# Nanobody substitutions against a fumarylacetoacetase-like protein

Target, fumarylacetoacetase-like C-terminal domain-containing protein: MKLATFLPPAAGPDSVPVGGEVREDMVVAFADGQTVLDRLASGDRTPATGPAYPLADVALLAPVPAPRCIFGIGLNYVAHAAETEQELPEAPMVFMKLPSAVVPPSGPIVCPPVVKRLDYEGELGVVIGVGGAIAGYTVCNDVSARDLQRREKQWTRAKGFDTSCPYGPWITTVDEVPDPQDLRLRTWVNGDLRQDASTSDLLFGPQQLVDFLLETCTLAPGDLILTGTPEGVGAAMDPRVFLQSGDVIRIEIETLGSIEHAVA

Starting nanobody binder, numbered sequentially: EVQLVESGGGLVQPGRSLTLSCAASGFAIYHFFTGWYRQAPGKQRELVAAIGDDITAYADSVKGRFTISRDNAKNSIYLQMNSLRPEDTALYYCAREAYRGIDLQKVWGQGTQVTVSS

Predicted starting complex, target first:
Amino acid sequence: MKLATFLPPAAGPDSVPVGGEVREDMVVAFADGQTVLDRLASGDRTPATGPAYPLADVALLAPVPAPRCIFGIGLNYVAHAAETEQELPEAPMVFMKLPSAVVPPSGPIVCPPVVKRLDYEGELGVVIGVGGAIAGYTVCNDVSARDLQRREKQWTRAKGFDTSCPYGPWITTVDEVPDPQDLRLRTWVNGDLRQDASTSDLLFGPQQLVDFLLETCTLAPGDLILTGTPEGVGAAMDPRVFLQSGDVIRIEIETLGSIEHAVA
Amino acid sequence: EVQLVESGGGLVQPGRSLTLSCAASGFAIYHFFTGWYRQAPGKQRELVAAIGDDITAYADSVKGRFTISRDNAKNSIYLQMNSLRPEDTALYYCAREAYRGIDLQKVWGQGTQVTVSS
Repeated sequence: MKLATFLPPAAGPDSVPVGGEVREDMVVAFADGQTVLDRLASGDRTPATGPAYPLADVALLAPVPAPRCIFGIGLNYVAHAAETEQELPEAPMVFMKLPSAVVPPSGPIVCPPVVKRLDYEGELGVVIGVGGAIAGYTVCNDVSARDLQRREKQWTRAKGFDTSCPYGPWITTVDEVPDPQDLRLRTWVNGDLRQDASTSDLLFGPQQLVDFLLETCTLAPGDLILTGTPEGVGAAMDPRVFLQSGDVIRIEIETLGSIEHAVA
Repeated sequence: EVQLVESGGGLVQPGRSLTLSCAASGFAIYHFFTGWYRQAPGKQRELVAAIGDDITAYADSVKGRFTISRDNAKNSIYLQMNSLRPEDTALYYCAREAYRGIDLQKVWGQGTQVTVSS
């Protein structure tokens, strides 16, 4: 099942987002005003029976617009650790993004005035469901302020600033993803391929990350885990290349779909 | 059916102004992040300006000269182009993104030509 939050084509400016199921070229609303979060919390996968719309005609929003928690994982790909001249971690390097960082898969990213070294990070996202279990997967951009990340020991500002978490286009449930560690991940900036890797290169897989967090944290439905980025970030290029206003980022993960957004 | 129709292009002298219009049909413009793109001869299409809820984005080459705006009642976006330069000569398109199954594609208008020449 592909769980989406969307605005119907005839929705007025004050309309609330609608939860539904993507089926090929259609999105079908859930009955009785159910949200994606309601479906994640119940584990209910019965087919949607509400109004249907052409997928091309709806505005997609973040599948869970306000997740309770967003966890990020640093240095979780061998080649990324190598390109940043860092040793492989012995345990998951956990940081936080703020729920206020979430924007639709269409963005935009707004660079804070104090940030000069804005960067992209294509990442497999893990979405939590019933009882702390993995409900599904999604496409994320772990947008990063490299100048803040270098200067500040805690990455909350570098990773958690407004608009630094575009994600979607929907949540693909676990039954449609037989192996989340066998997915091709690609990132383009202005049509130039920057990241091209496999999730098979993850040091700590999705379930290992969940188990690690559960040692000290409750995981609730709609919690998001950004599992790390592969090599090819702008900060690792020679010369280094950072995002500028007008840049367009596209991230695609096999089976999960694509997101595309611009820097304002 | 989603459609975007550009208008307002033409031949203008350097330093003059021009307003482009993009009329949308088949969707409500205020629900989407919609943008102006341009393609100069021999170059790739580039983002010029984009508008969503209370956010606008501009390419560095046009900041301070171009202004994007939206009229929800007319279901249209506009590009006010001031202090035009020969480098602004291009075919100008409006576009939004649309999903076709899992594929993300742009829906383009036909474009309107802007030529800046003395």

All structures and binding outcomes were computed, and none was measured.

## 1. p.Tyr99Asn + p.Arg100Lys + p.Leu104Tyr

In the binder's CDR3, Tyr99 lay against target Leu55, Leu60, Pro169 and Trp170 and hydrogen-bonded to the Ser258 backbone. Binder Arg100 grazed target Asp25, while binder Leu104 covered target Ser258–Glu260 and bonded through its backbone to Arg250.

The predicted verdict was strongly destabilizing for binding. No reliable pose emerged, perhaps because small, polar asparagine could not cover the hydrophobic patch.

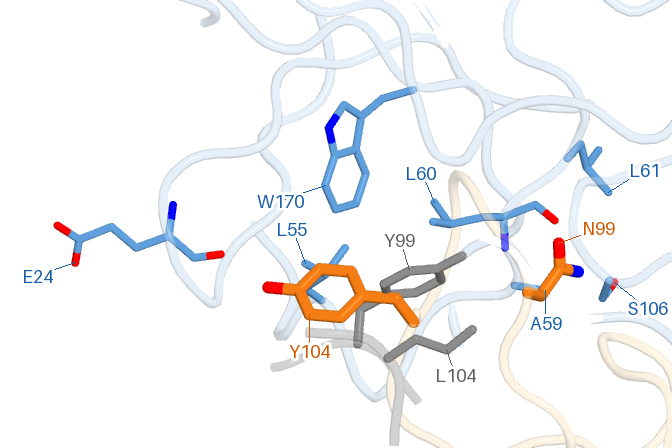
p.Tyr99Asn + p.Leu104Tyr overlaid on the earlier pose (old side chains gray, new orange), with target Leu55, Leu60 and Trp170 in blue. The close-ups each come from a single predicted structure, whose polar contacts are dashed; the text follows the consensus of the predictions, so the two can differ.

## 2. p.Ala28Phe + p.Phe32Met + p.Gly101Asp

In CDR1, Ala28 brushed target Pro9, and Phe32 rested on target Val58 and Ala59. The backbone of CDR3 Gly101 hydrogen-bonded to target Asp25.

With these substitutions present, the binder's hold was predicted to loosen sharply. Its placement became uncertain. Lost aromatic packing or repulsion from target Asp25 may have contributed.

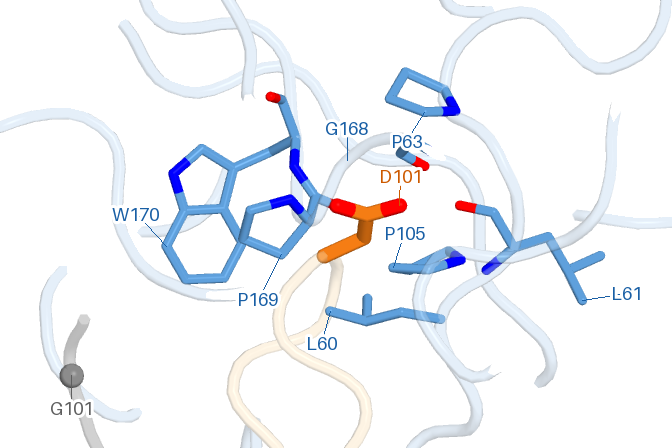
p.Gly101Asp overlaid on the earlier pose, with target Leu60, Pro169 and Trp170.

## 3. p.Ile55Phe + p.Tyr58Glu + p.Leu104Ala

In CDR2, Ile55 touched target Pro108 and Val110, and the Tyr58 backbone bonded to target Ser245. Binder Leu104 lay along target Ser258–Glu260.

Against the working design, predicted binding was far weaker. No pose was trustworthy. Alanine may have left the target strand uncovered, although its effect was not isolated.

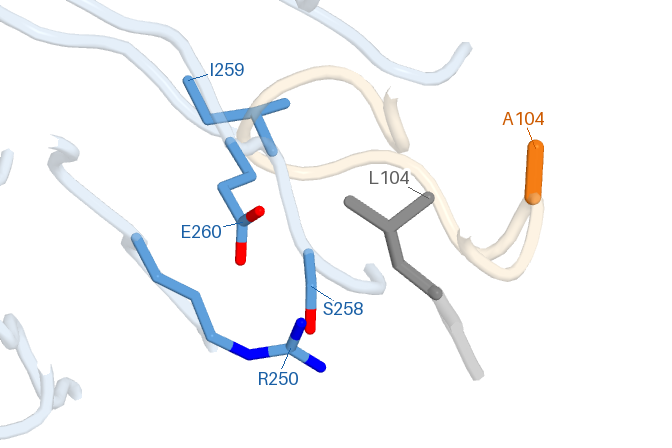
p.Leu104Ala overlaid on the earlier pose, with target Arg250 and Ser258–Glu260.

## 4. p.Ala28Gly + p.Tyr99Phe + p.Leu104Phe

Binder Ala28 skimmed target Pro9, while binder Tyr99 and Leu104 covered the hydrophobic patch and neighboring strand.

The computed effect on binding was highly unfavorable, with no dependable pose. Phenylalanine lacks the hydroxyl through which binder Tyr99 probably bonded to target Ser258, one possible cause.

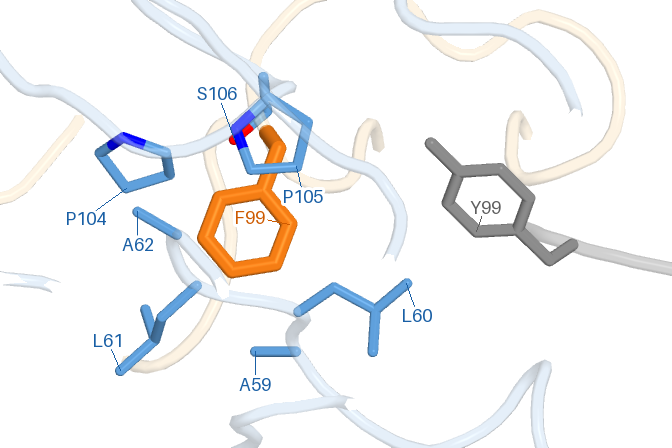
p.Tyr99Phe overlaid on the earlier pose, with target Leu60, Pro105 and Ser106.

## 5. p.Tyr30Leu

CDR1 Tyr30 hydrogen-bonded to the target's Ala11 backbone and leaned on its Gly12 and Pro13.

The predicted verdict was stabilizing for binding, and this mutant became the working design. Leucine kept only the contact with target Pro13, so the contacts did not explain the gain.

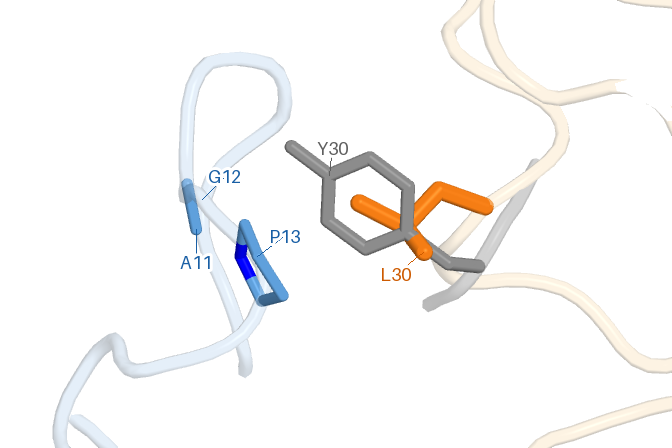
p.Tyr30Leu with target Ala11, Gly12 and Pro13.

## 6. p.Leu30Ile + p.Tyr58Asn + p.Arg100Pro

Binder Leu30 touched target Pro13, the binder's Tyr58 backbone bonded to target Ser245 and Gly246, and binder Arg100 grazed target Asp25.

Given these changes, the modelled hold loosened greatly, and the binder could not be placed reliably. Proline restricts the backbone and may have distorted CDR3.

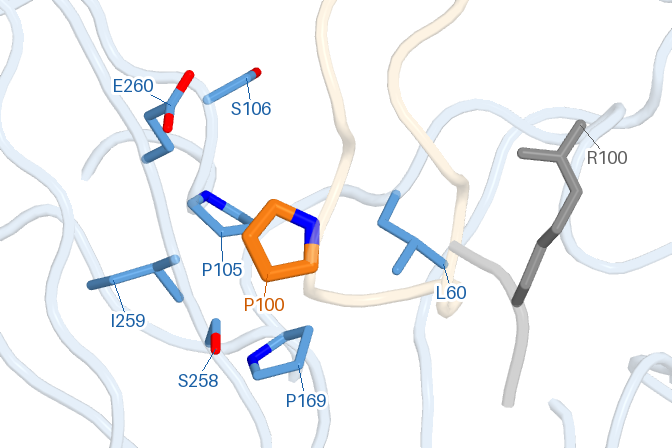
p.Arg100Pro overlaid on the earlier pose, with target Leu60, Pro169 and Ser258.

## 7. p.Gly52Gln + p.Ile102Leu + p.Lys106Tyr

CDR2 Gly52 had no lasting contact. In CDR3, Ile102 touched target Trp170, and Lys106 formed a salt bridge with target Glu260.

Compared with the working design, predicted binding was stronger, and all three substitutions were carried forward. Binder Gln52 hydrogen-bonded to target Ser106, Leu102 met target Thr255, and Tyr106 both packed against and hydrogen-bonded to target Glu260. Backbone bonds to target Pro9 and Ala56 appeared, while binder Phe33 and Glu97 lost some packing. The new contacts plausibly outweighed the lost salt bridge, but no single substitution could be credited.

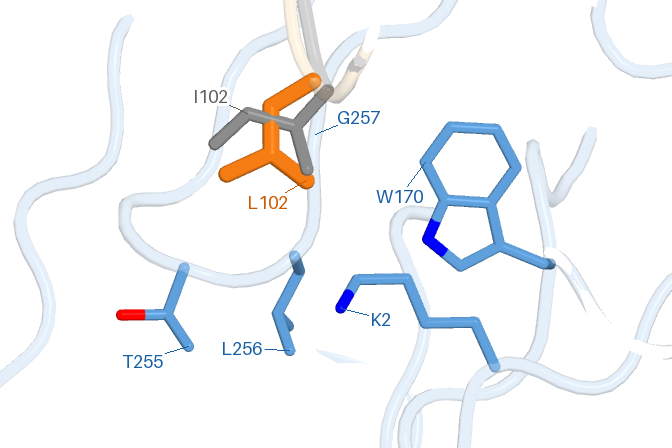
p.Ile102Leu with target Lys2, Trp170 and Thr255.

## 8. p.Ala28Ile + p.Leu30Tyr + p.Thr34Val

In CDR1, Ala28 shared a backbone hydrogen bond with target Pro9, Leu30 touched target Pro13, and Thr34 had no regular partner.

The computed effect on binding was essentially null, so the working design stayed. Binder Ile28 kept the bond and reached target Ala10, Tyr30 still met target Pro13, and Val34 remained out of contact. Binder Phe27 and His31 also gained packing, suggesting that extra contact with this target loop added little.

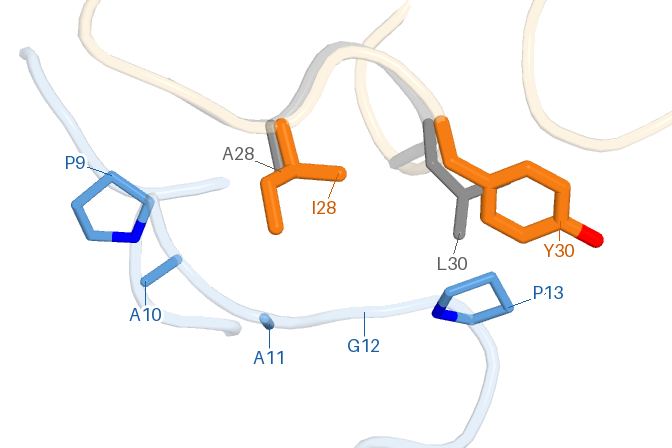
p.Ala28Ile + p.Leu30Tyr with target Pro9–Pro13.

## 9. p.Gln52Leu

Binder Gln52 hydrogen-bonded to Ser106 in a target loop.

The prediction was strongly destabilizing for binding. Leucine settled against target Pro108 instead, and CDR1 lost its bond to target Pro9 and its packing on target Asp57. This site probably suited a polar amide better than a hydrophobic group, which may have shifted the binder.

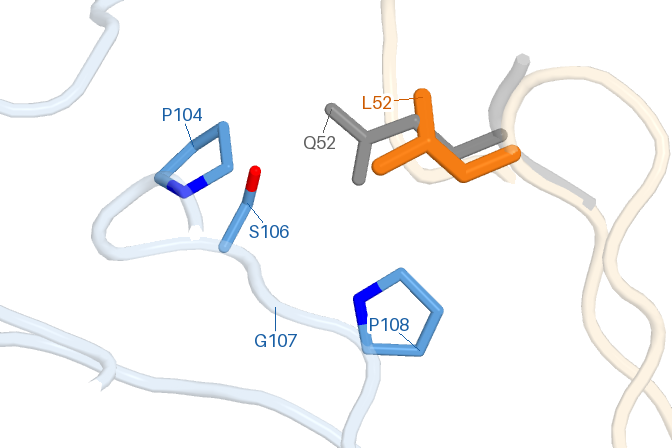
p.Gln52Leu with target Pro104, Ser106 and Pro108.

## 10. p.Leu30Tyr

Binder Leu30 rested on target Pro13.

With tyrosine restored, the predicted hold stayed about the same, and the working design kept leucine. Tyrosine made the same contact. Leucine's earlier advantage apparently depended on the surrounding sequence.

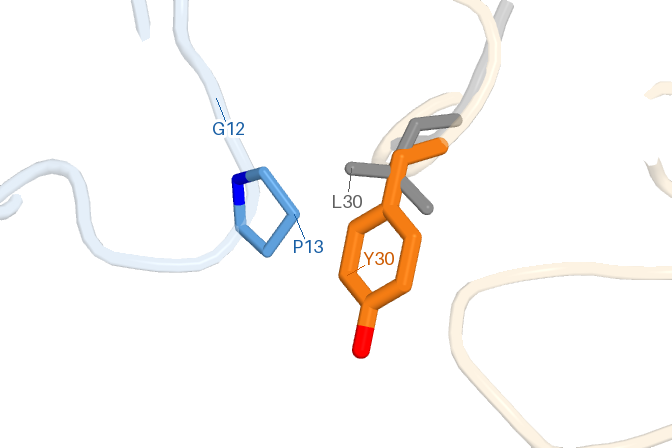
p.Leu30Tyr with target Gly12 and Pro13.

## 11. p.Leu104Asp

Binder Leu104 packed against target Ile259 and Glu260, with its backbone bonded to target Arg250.

Relative to the working design, computed binding was much weaker, and no credible pose remained. Aspartate probably sacrificed nonpolar packing while bringing a negative charge beside target Glu260.

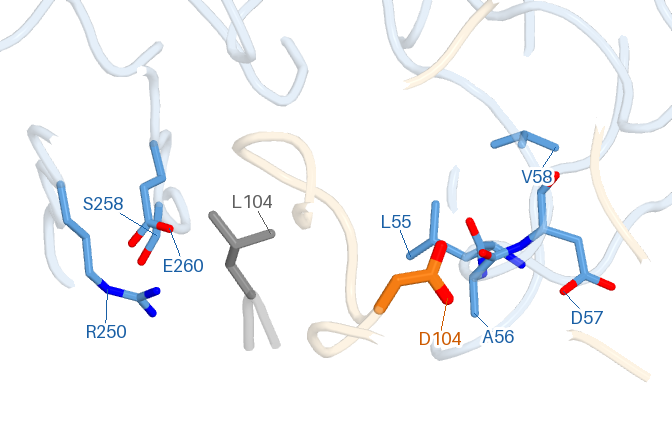
p.Leu104Asp overlaid on the earlier pose, with target Arg250, Ser258 and Glu260.

## 12. p.Ala28Thr + p.Gln52Tyr + p.Leu104Tyr

Binder Ala28 and Gln52 bonded to target Pro9 and Ser106 respectively, and binder Leu104 covered target Ile259 and Glu260.

The predicted effect on binding was very unfavorable. Binder Thr28 bonded to the target's Ala11 backbone instead, and Tyr52 lay on target Pro104 and Pro108. Binder Tyr104 retained target Arg250 and Glu260 but lost Ile259. The bulky rings may have fitted poorly, despite contacts gained elsewhere.

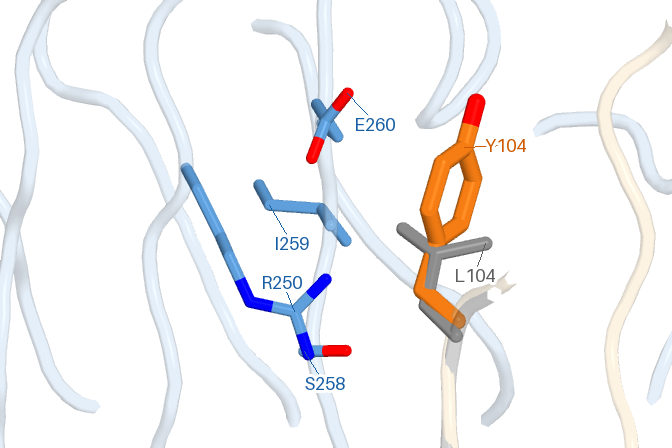
p.Leu104Tyr with target Arg250 and Ser258–Glu260.

## 13. p.Leu30Val + p.Tyr99Phe + p.Tyr106Phe

Binder Leu30 touched target Pro13, while binder Tyr99 and Tyr106 hydrogen-bonded to the target's Ser258 backbone and Glu260 respectively.

The computed verdict was severely destabilizing for binding, with the pose unresolved. Both rings remained but lost their hydroxyls, suggesting that those bonds mattered, though valine could also have contributed.

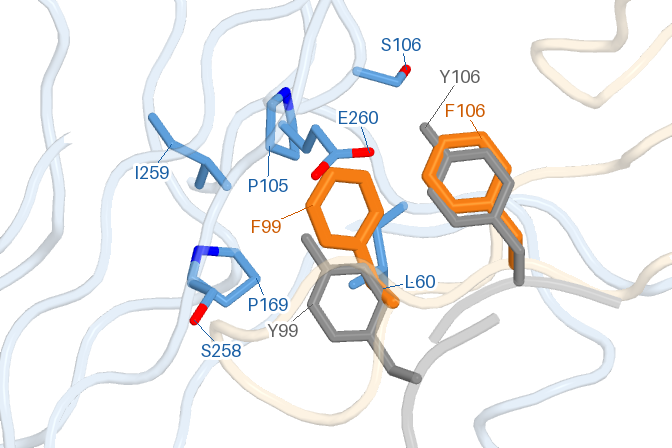
p.Tyr99Phe + p.Tyr106Phe overlaid on the earlier pose, with target Pro169, Ser258 and Glu260.

## 14. p.Ala57Ser + p.Tyr58His + p.Tyr99Met

CDR2 Ala57 touched target Ala264, and the adjacent Tyr58 backbone bonded to target Ser245 and Gly246. Binder Tyr99 occupied the hydrophobic patch.

With these substitutions, the hold was expected to slacken drastically. No convincing pose was found. Methionine, though hydrophobic, offers neither ring nor hydroxyl, which may explain part of the loss.

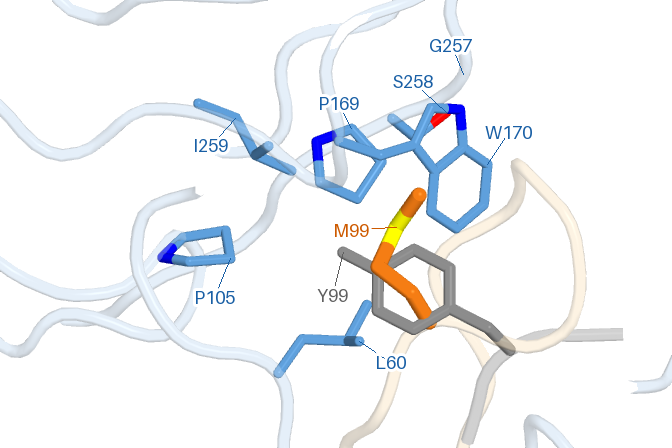
p.Tyr99Met overlaid on the earlier pose, with target Leu60, Pro169 and Trp170.

## 15. p.Leu30Tyr + p.Asp53Glu + p.Arg100Lys

Binder Leu30 met target Pro13, CDR2 Asp53 had no persistent contact, and binder Arg100 brushed target Asp25 and Ala56.

Versus the working design, predicted binding was stronger, and this mutant replaced it. Contacts at the substituted positions were unchanged. Binder Phe27 and His31 gained packing on the target's Pro9–Pro13 loop, while binder Gln52 lost its bond to target Ser106, which thus seemed dispensable. The same packing had appeared without benefit in mutant 8, leaving the gain unexplained.

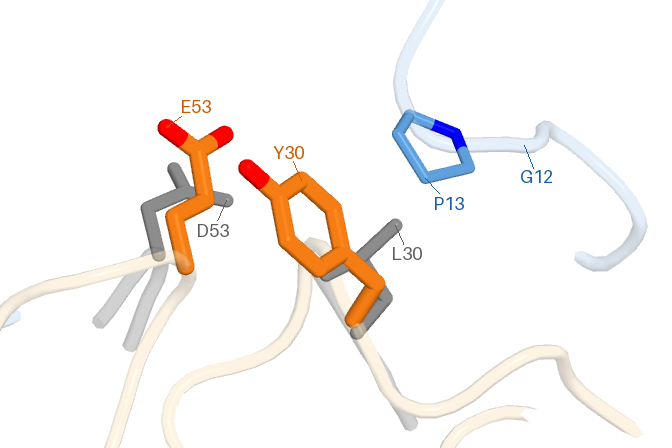
p.Leu30Tyr + p.Asp53Glu with target Gly12 and Pro13.

## 16. p.Tyr30Phe + p.Phe33Tyr + p.Leu104Ile

In CDR1, Tyr30 touched target Pro13, and Phe33 lay on target Gly107, Pro108 and Ala262. Binder Leu104 touched target Glu260 and bonded through its backbone to target Arg250 and Ser258.

The modelled effect on binding was strongly unfavorable. Binder Phe30 kept its contact and Gln52 regained its bond, but Tyr33 only skimmed target Ser106 and Ala262. Binder Ile104 packed along the strand without either backbone bond. The added hydroxyl or isoleucine's branching near the backbone may have spoiled the fit.

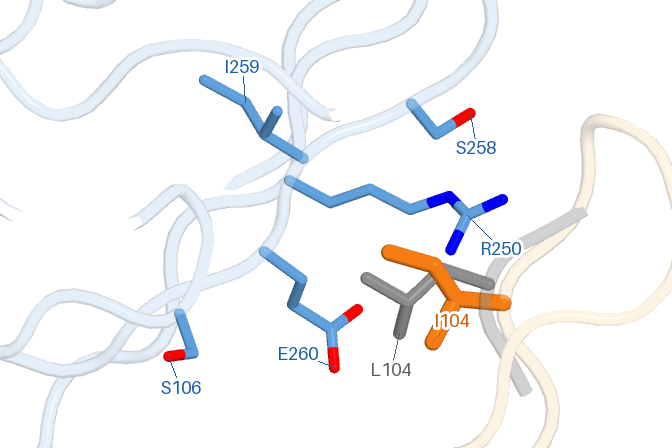
p.Leu104Ile with target Arg250 and Ser258–Glu260.

## 17. p.Tyr106Glu

Binder Tyr106 lay against target Glu260 and hydrogen-bonded to it.

The predicted verdict was heavily destabilizing for binding, with no reliable placement. Glutamate removed the ring and probably repelled target Glu260.

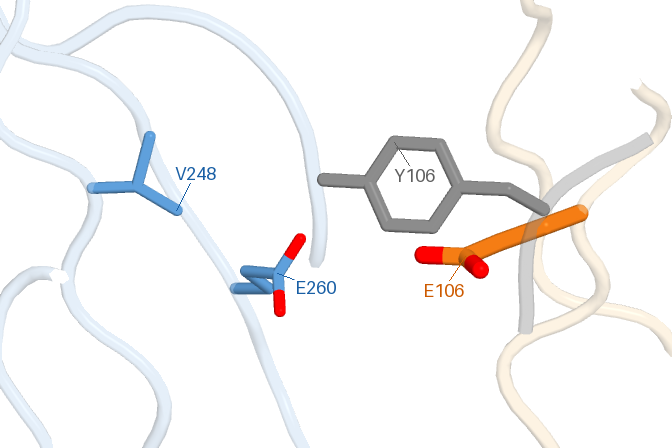
p.Tyr106Glu overlaid on the earlier pose, with target Val248 and Glu260.

## The resulting design and the target's preferences

Mutant 15 was the best overall, with far better predicted binding than the start. It carried p.Gly52Gln + p.Asp53Glu + p.Arg100Lys + p.Ile102Leu + p.Lys106Tyr.

Final sequence: EVQLVESGGGLVQPGRSLTLSCAASGFAIYHFFTGWYRQAPGKQRELVAAIQEDITAYADSVKGRFTISRDNAKNSIYLQMNSLRPEDTALYYCAREAYKGLDLQYVWGQGTQVTVSS

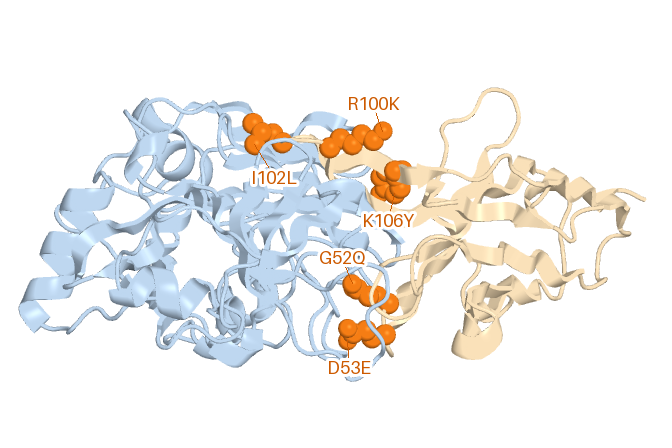
The final complex, with the target pale blue, the binder pale orange and side chains differing from the start as orange spheres.

The predictions favored an interface carried by the binder's CDR3. Tyr99 supplied a ring for the hydrophobic patch and a hydroxyl for the target's Ser258 backbone; every mutant replacing it fared far worse, although none changed it alone. Binder Leu104 supplied nonpolar packing and backbone bonds along the target strands, and no mutant with a smaller, aromatic or differently branched residue there matched it. At binder position 106, a hydrogen-bond donor such as tyrosine suited target Glu260.

In supporting roles, the favored binders had leucine at 102, polar glutamine at 52 and phenylalanines at 32 and 33, while position 30 accepted leucine or tyrosine. The clearest things to avoid, each predicted from a single substitution, were leucine at binder position 52 and an acidic side chain at 104 or 106, beside target Glu260.